Student: The target is the YcgL domain-containing protein CWE09_05510 from Gammaproteobacteria: MLCSIYKSLNKADTYLYLPHQELFSELPQTLQQLFTPHTLVTTLKVTPERRFARFQGAELINHIEQDGYFLQLPPTQQDLLTEFKARSQPSKSE

The starting nanobody, numbered sequentially along its chain, is: QVKLEESGGGLVQAGRSLRLSCAASEHNFDIAAMGWFRQAPGKERESVAVISFGTNKLSYADSVKGRFTISRDNAKKTLYLQMNSLKPEDTAVYYCAARDYLSPYFGSWGQGTQVTVSS

The two are predicted to dock like this:
Amino acid sequence: MLCSIYKSLNKADTYLYLPHQELFSELPQTLQQLFTPHTLVTTLKVTPERRFARFQGAELINHIEQDGYFLQLPPTQQDLLTEFKARSQPSKSE
Amino acid sequence: QVKLEESGGGLVQAGRSLRLSCAASEHNFDIAAMGWFRQAPGKERESVAVISFGTNKLSYADSVKGRFTISRDNAKKTLYLQMNSLKPEDTAVYYCAARDYLSPYFGSWGQGTQVTVSS
């Protein structure tokens, strides 16, 4: 699946994945506002096995097939804490 | 948040039909998906039918496939559920729900409408 990746210049760490042929100007107003202004990061071929920092290509493809887009929002404070603990050291407590 | 108002519920004999409607108020929110959910007494709420607005993909619970049809009127932002060949096990409170483009979950819910199917 060929996808275009947009980065929001309005909200940090916020990305929008669209099928390559999808026009930004035809998106719902809510998505356009969140990504105005934006930059086109790249266009790439996504396979189910492809790994992204926070998800796999299979998840991306499923979201696009269901909804026509995939929105990656910044992680919540709770998400960041969970990632930090996993990267630093596993807890010995049960 | 979008405001949802259901209508069309009631008491009906088994084998008959009902048509539920859900009006979405026009607000500053774009709707990414709408659906019908139901909750029978003593059971967990379950998905009945969903339509994704970006793809027009329809999803149905196995228990209602071939009997229920979800549809929408884009101009009026109204969601419908045509319920044919109703069975007593379809008795539940039916909820209309909507999801915006910024959330993976249905965050807007109607008050529900009772559907009672008698033998």

Tutor: All structures and binding effects here are computed estimates, which experiments would have to confirm.

Student: Would Phe29→Ser/Ser52→Asn be a step backward for this binder?

Tutor: Yes, predicted binding worsens. In the parent sequence, Ser52 in CDR2 hydrogen-bonds to the backbone of target Gln66, while Phe29 in CDR1 makes no lasting target contact. The variant has no reliable placement, and either swap could be responsible.

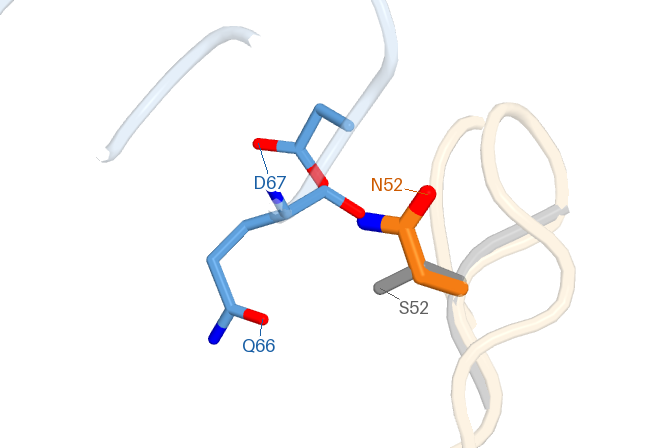
Ser52→Asn overlaid on the parent's pose near target Gln66 and Asp67, with the old side chain gray, the new one orange and target residues blue. Dashes in these pictures mark polar contacts in a single prediction; a bond that most other predictions lack is treated as absent in the text.

Student: Does binding survive Leu102→Tyr intact?

Tutor: No, it is predicted to weaken. Leu102 in CDR3 rests against Thr30 on a target helix. Tyrosine leaves the binding pose uncertain, perhaps because its long, rigid ring fits that spot less well.

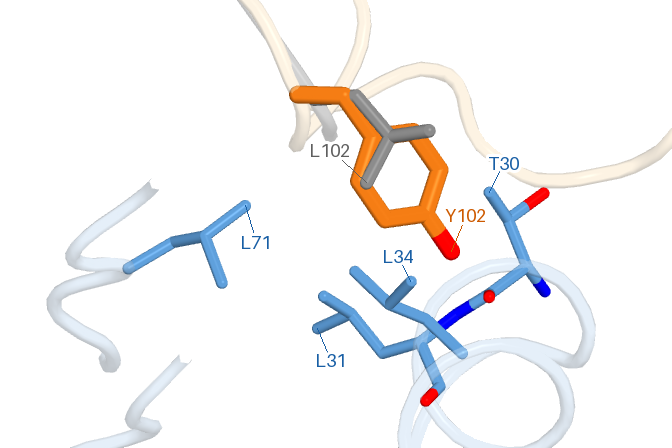
Leu102→Tyr overlaid on the parent's pose near target Thr30, Leu31, Leu34 and Leu71.

Student: Is Asn28→Gly/Tyr101→Arg likely to strengthen binding?

Tutor: No, it probably weakens it, and no clear pose emerges. Binder Asn28 has no consistent target contact, but Tyr101 in CDR3 nestles against target Pro28, Leu31 and Tyr69, and its backbone hydrogen-bonds to Tyr69. Arginine may suit that hydrophobic patch poorly, though the glycine could also contribute.

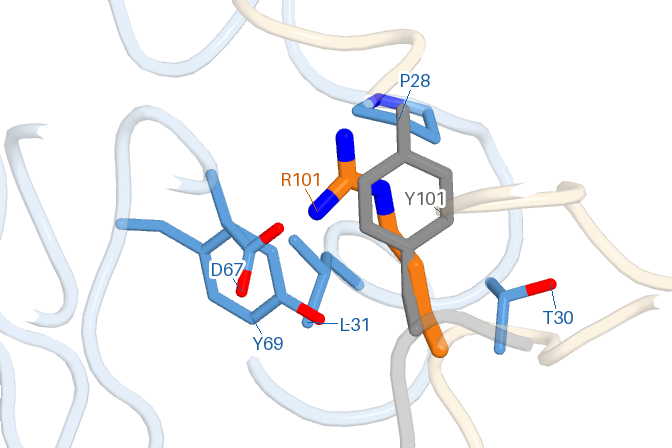
Tyr101→Arg overlaid on the parent's pose near target Pro28, Leu31 and Tyr69.

Student: Is the Phe29→Tyr/Leu102→Gly variant an improvement or a regression over the parent sequence?

Tutor: A predicted regression, without a dependable pose. Glycine removes the side chain that meets target Thr30 and may loosen CDR3. Its effect can't be separated from that of the hydroxyl added at binder position 29.

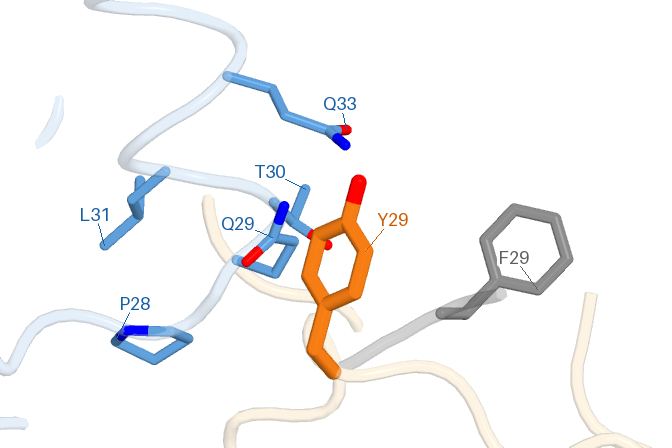
Phe29→Tyr overlaid on the parent's pose near target Pro28, Gln29 and Thr30.

Student: Is the Asp30→Glu variant a weaker or stronger partner for the target?

Tutor: Stronger, the predictions suggest. Both acids at this CDR1 position hydrogen-bond to target Thr30 and to the backbone of Gln29 and Thr30. Packing moves from target Pro28 and Thr30 to Pro28 and Gln29. A target helix begins here, where exposed backbone NH groups typically welcome a carboxylate, and the longer glutamate may reach them more comfortably. Glu30 joins the parent sequence.

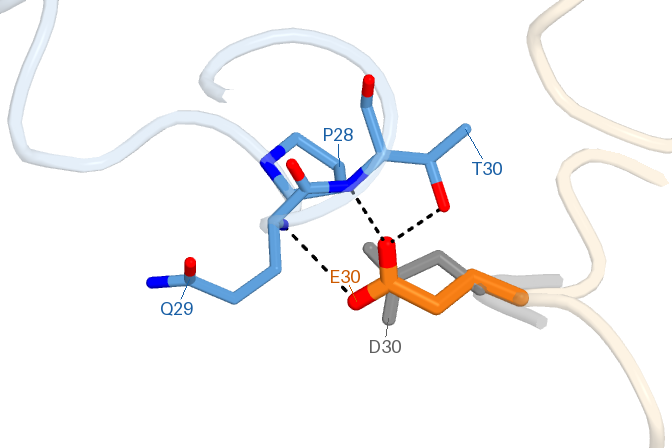
Asp30→Glu beside target Pro28, Gln29 and Thr30.

Student: Would Glu30→Gln be a step backward?

Tutor: Yes, a large one in the predictions. Glutamine has nearly the same shape, yet the pose with its hydrogen bonds to target Gln29 and Thr30 is no longer assured. That suggests the negative charge matters.

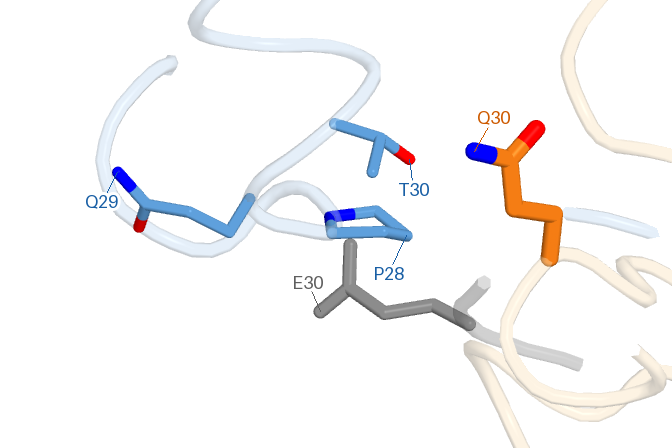
Glu30→Gln beside target Pro28, Gln29 and Thr30.

Student: Does binding survive Thr55→Tyr/Ser59→Tyr intact?

Tutor: No, modelled binding weakens sharply, and the placement becomes unclear. In CDR2, Thr55 hydrogen-bonds to the backbone of target Gln66 and lies against Gln66 and Asp67, while Ser59 only grazes Gln66. Two large rings might crowd this helix end, but neither can be singled out.

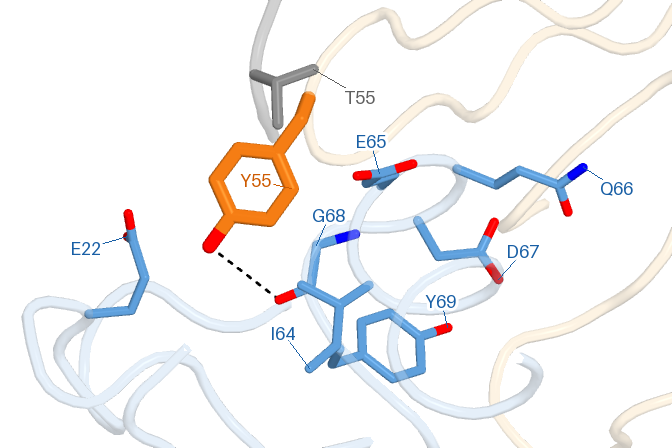
Thr55→Tyr beside target Glu65, Gln66, Asp67 and Gly68.

Student: Is Tyr101→Lys likely to strengthen binding?

Tutor: No, it probably weakens it greatly, leaving no trustworthy pose. A flexible, charged chain seems a poor substitute for a ring against target Pro28, Leu31 and Tyr69, and this time no second swap shares the blame.

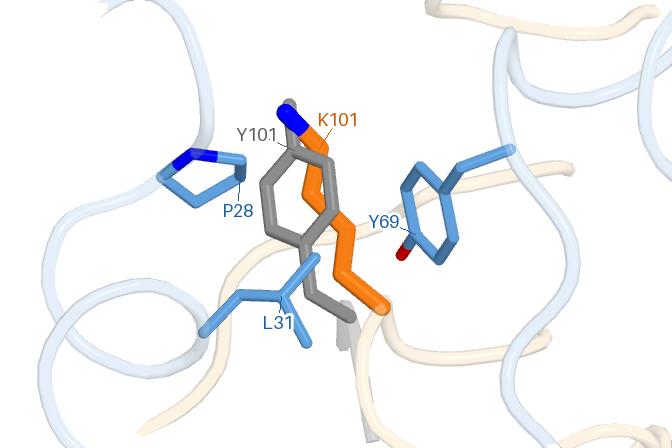
Tyr101→Lys beside target Pro28, Leu31 and Tyr69.

Student: Is the Glu30→Tyr variant an improvement or a regression?

Tutor: A major predicted regression, with the docking uncertain. Tyrosine can hydrogen-bond, but it is bulky and neutral. As with glutamine, the target helix start at Gln29 and Thr30 may be missing its carboxylate.

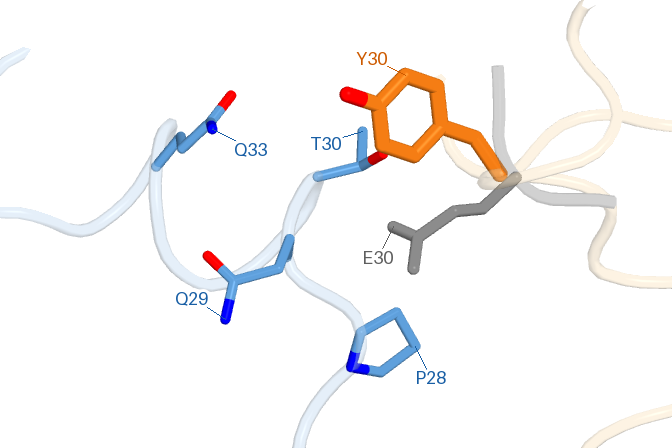
Glu30→Tyr overlaid on the parent's pose near target Pro28, Gln29 and Thr30.

Student: Is the Tyr101→Ser/Leu102→Arg variant a weaker or stronger partner?

Tutor: Far weaker, by the computed estimate, and no convincing pose remains. Serine is probably too small to cover target Pro28, Leu31 and Tyr69, while arginine puts a charge where leucine meets target Thr30. Their separate costs are unknown.

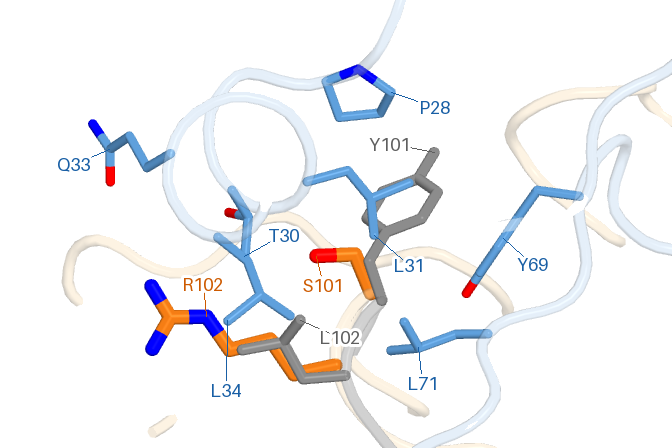
Tyr101→Ser/Leu102→Arg overlaid on the parent's pose near target Pro28, Thr30, Leu31 and Tyr69.

Student: Would Glu30→Gln/Ser52→Pro be a step backward?

Tutor: Yes, predicted binding falls steeply, with no settled placement. In the current parent sequence, Ser52 hydrogen-bonds to target Asp67 as well as the Gln66 backbone, which proline's side chain cannot do. But Glu30→Gln is very costly alone, so we learn little about proline.

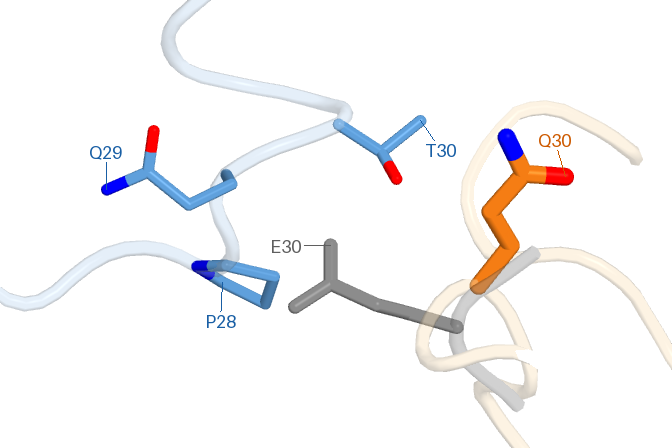
Glu30→Gln overlaid on the parent's pose near target Pro28, Gln29 and Thr30.

Student: Does binding survive Lys57→Gln intact?

Tutor: No, it is expected to weaken markedly, and the pose becomes doubtful. Lys57 in CDR2 simply leans on target Gln66, which hardly explains so large an effect. Its positive charge may help near target Glu65 and Asp67, although no salt bridge appears.

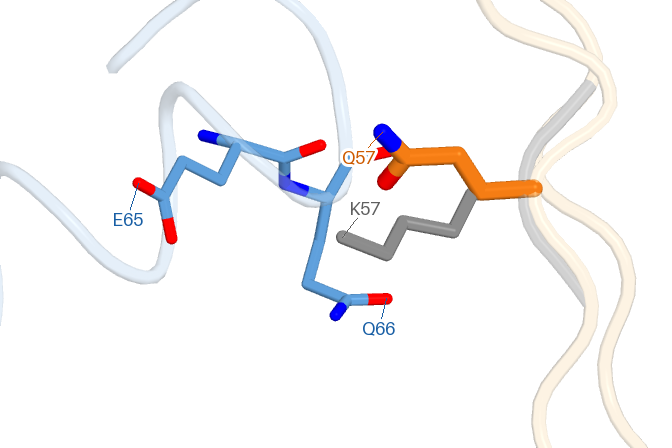
Lys57→Gln overlaid on the parent's pose near target Glu65 and Gln66.

Student: Is Tyr101→Phe likely to strengthen binding?

Tutor: No, it probably weakens it a great deal. Only the hydroxyl goes, yet the binder loses its well-defined placement. Phenylalanine should be able to pack against target Pro28, Leu31 and Tyr69 and keep the backbone hydrogen bond, so the contacts don't explain this.

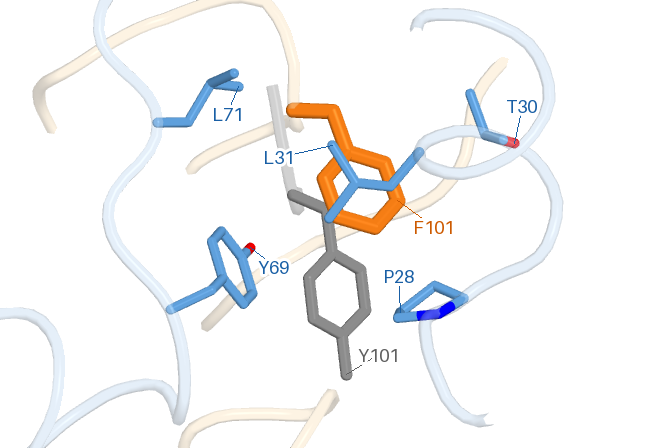
Tyr101→Phe beside target Pro28, Leu31, Tyr69 and Leu71.

Student: Is the Ser52→Phe variant an improvement or a regression?

Tutor: A predicted improvement. Serine's hydrogen bonds to target Gln66 and Asp67 give way to a ring lying against Gln66. Binder Lys57 moves from Gln66 to target Glu65, packing there and hydrogen-bonding to its backbone. The broad ring and this rearrangement apparently outweigh the lost bonds. Phe52 is carried forward.

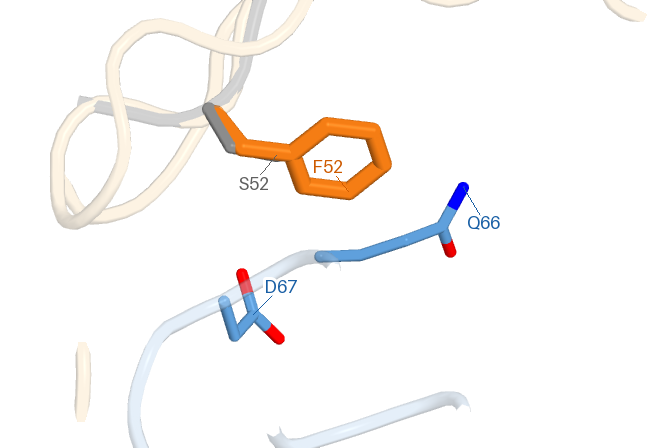
Ser52→Phe beside target Gln66 and Asp67.

Student: Is the Phe52→Asn variant a weaker or stronger partner?

Tutor: Weaker, it appears from the modelling. Asparagine still touches target Gln66, but offers less surface and doesn't recover serine's hydrogen bonds. Binder Lys57 also returns to Gln66 and loses its bond to the target Glu65 backbone. Both changes may contribute.

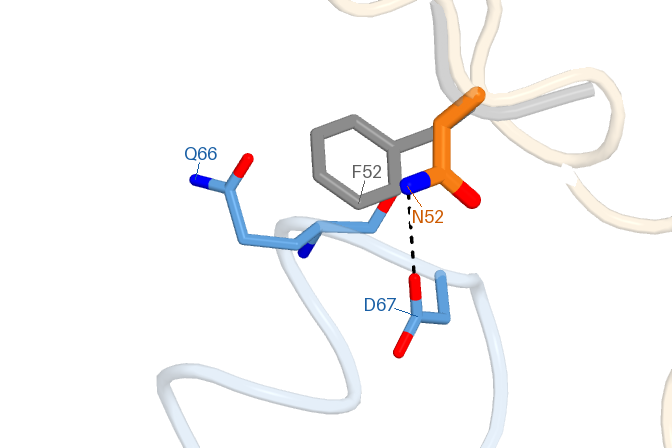
Phe52→Asn beside target Gln66 and Asp67.

Student: Would Gly54→Arg/Pro104→Tyr be a step backward?

Tutor: No, a predicted step forward. Gly54 in CDR2 only brushes target Asp67, whereas arginine forms a salt bridge with target Glu22 and rests on Pro28. Pro104 in CDR3 just skims target Leu73, whereas tyrosine packs against His63, Phe70 and Leu71 and hydrogen-bonds to the Leu71 backbone, on a target strand.

The pose shifts, and binder Lys57 loses its contacts with target Glu65. The wider interface plausibly compensates, though neither swap can be credited alone. Both enter the parent sequence.

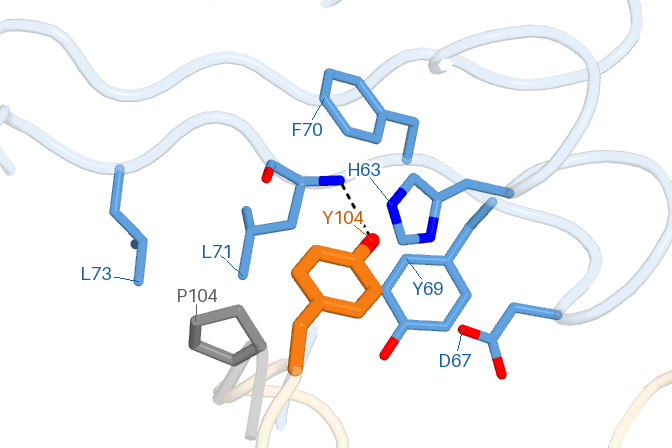
Pro104→Tyr beside target His63, Phe70, Leu71 and Leu73.

Student: Does binding survive Tyr101→Trp intact?

Tutor: No, it weakens in the prediction. Tryptophan keeps the packing against target Pro28, Leu31 and Tyr69, and the backbone hydrogen bond. However, the pose moves, and binder Arg54 trades target Pro28 for Gly68. The larger ring may nudge the binder into a poorer fit.

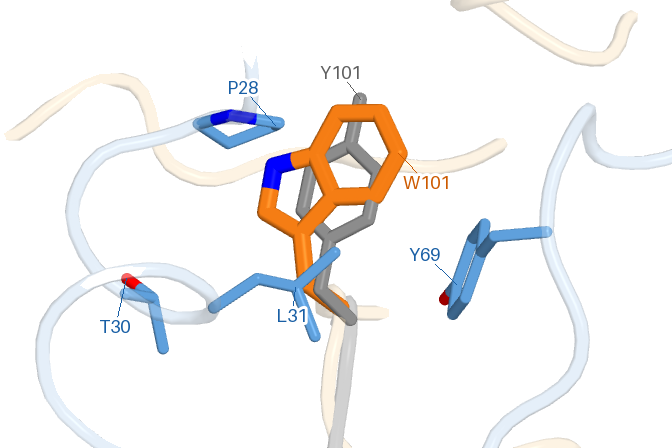
Tyr101→Trp beside target Pro28, Thr30, Leu31 and Tyr69.

Student: Which design comes out best overall?

Tutor: The one carrying Asp30→Glu/Ser52→Phe/Gly54→Arg/Pro104→Tyr. It is predicted to bind far better than the starting nanobody, with moderate confidence in the modelled interface.

Its sequence is: QVKLEESGGGLVQAGRSLRLSCAASEHNFEIAAMGWFRQAPGKERESVAVIFFRTNKLSYADSVKGRFTISRDNAKKTLYLQMNSLKPEDTAVYYCAARDYLSYYFGSWGQGTQVTVSS

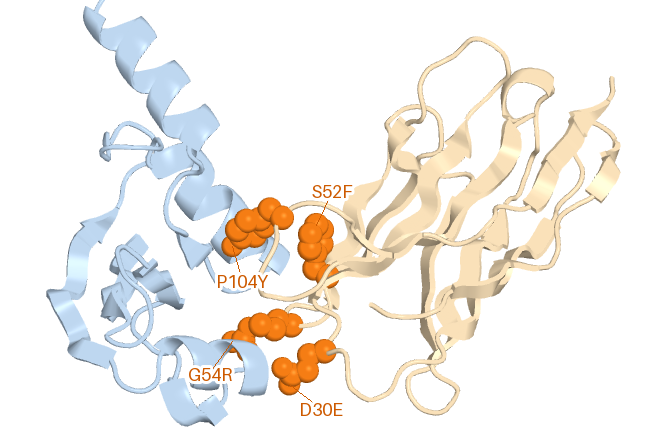
The final complex, with the target pale blue, the binder pale orange and side chains that differ from the start as orange spheres.

Student: So what does this target want from a binder?

Tutor: The predictions favor an acid at binder position 30, preferably glutamate, against the helix start at target Gln29 and Thr30. Nearby, they favor Tyr101 on the hydrophobic patch of target Pro28, Leu31 and Tyr69, with Leu102 against target Thr30.

Around target Gln66 and Asp67, the favored arrangement has Phe52 for packing, Thr55 for a backbone hydrogen bond and Arg99 for a salt bridge to Asp67, though Arg99 is never varied. Arg54 and Tyr104, favored as a pair, extend the interface to target Glu22 and to His63, Phe70 and Leu71.

The predictions argue against neutral glutamine or tyrosine at binder position 30, tyrosine at 102, and asparagine in place of Phe52. They also discourage glutamine at 57, although Lys57 makes no steady contact in the final pose. At 101, even other aromatic rings fare worse, so they favor keeping tyrosine.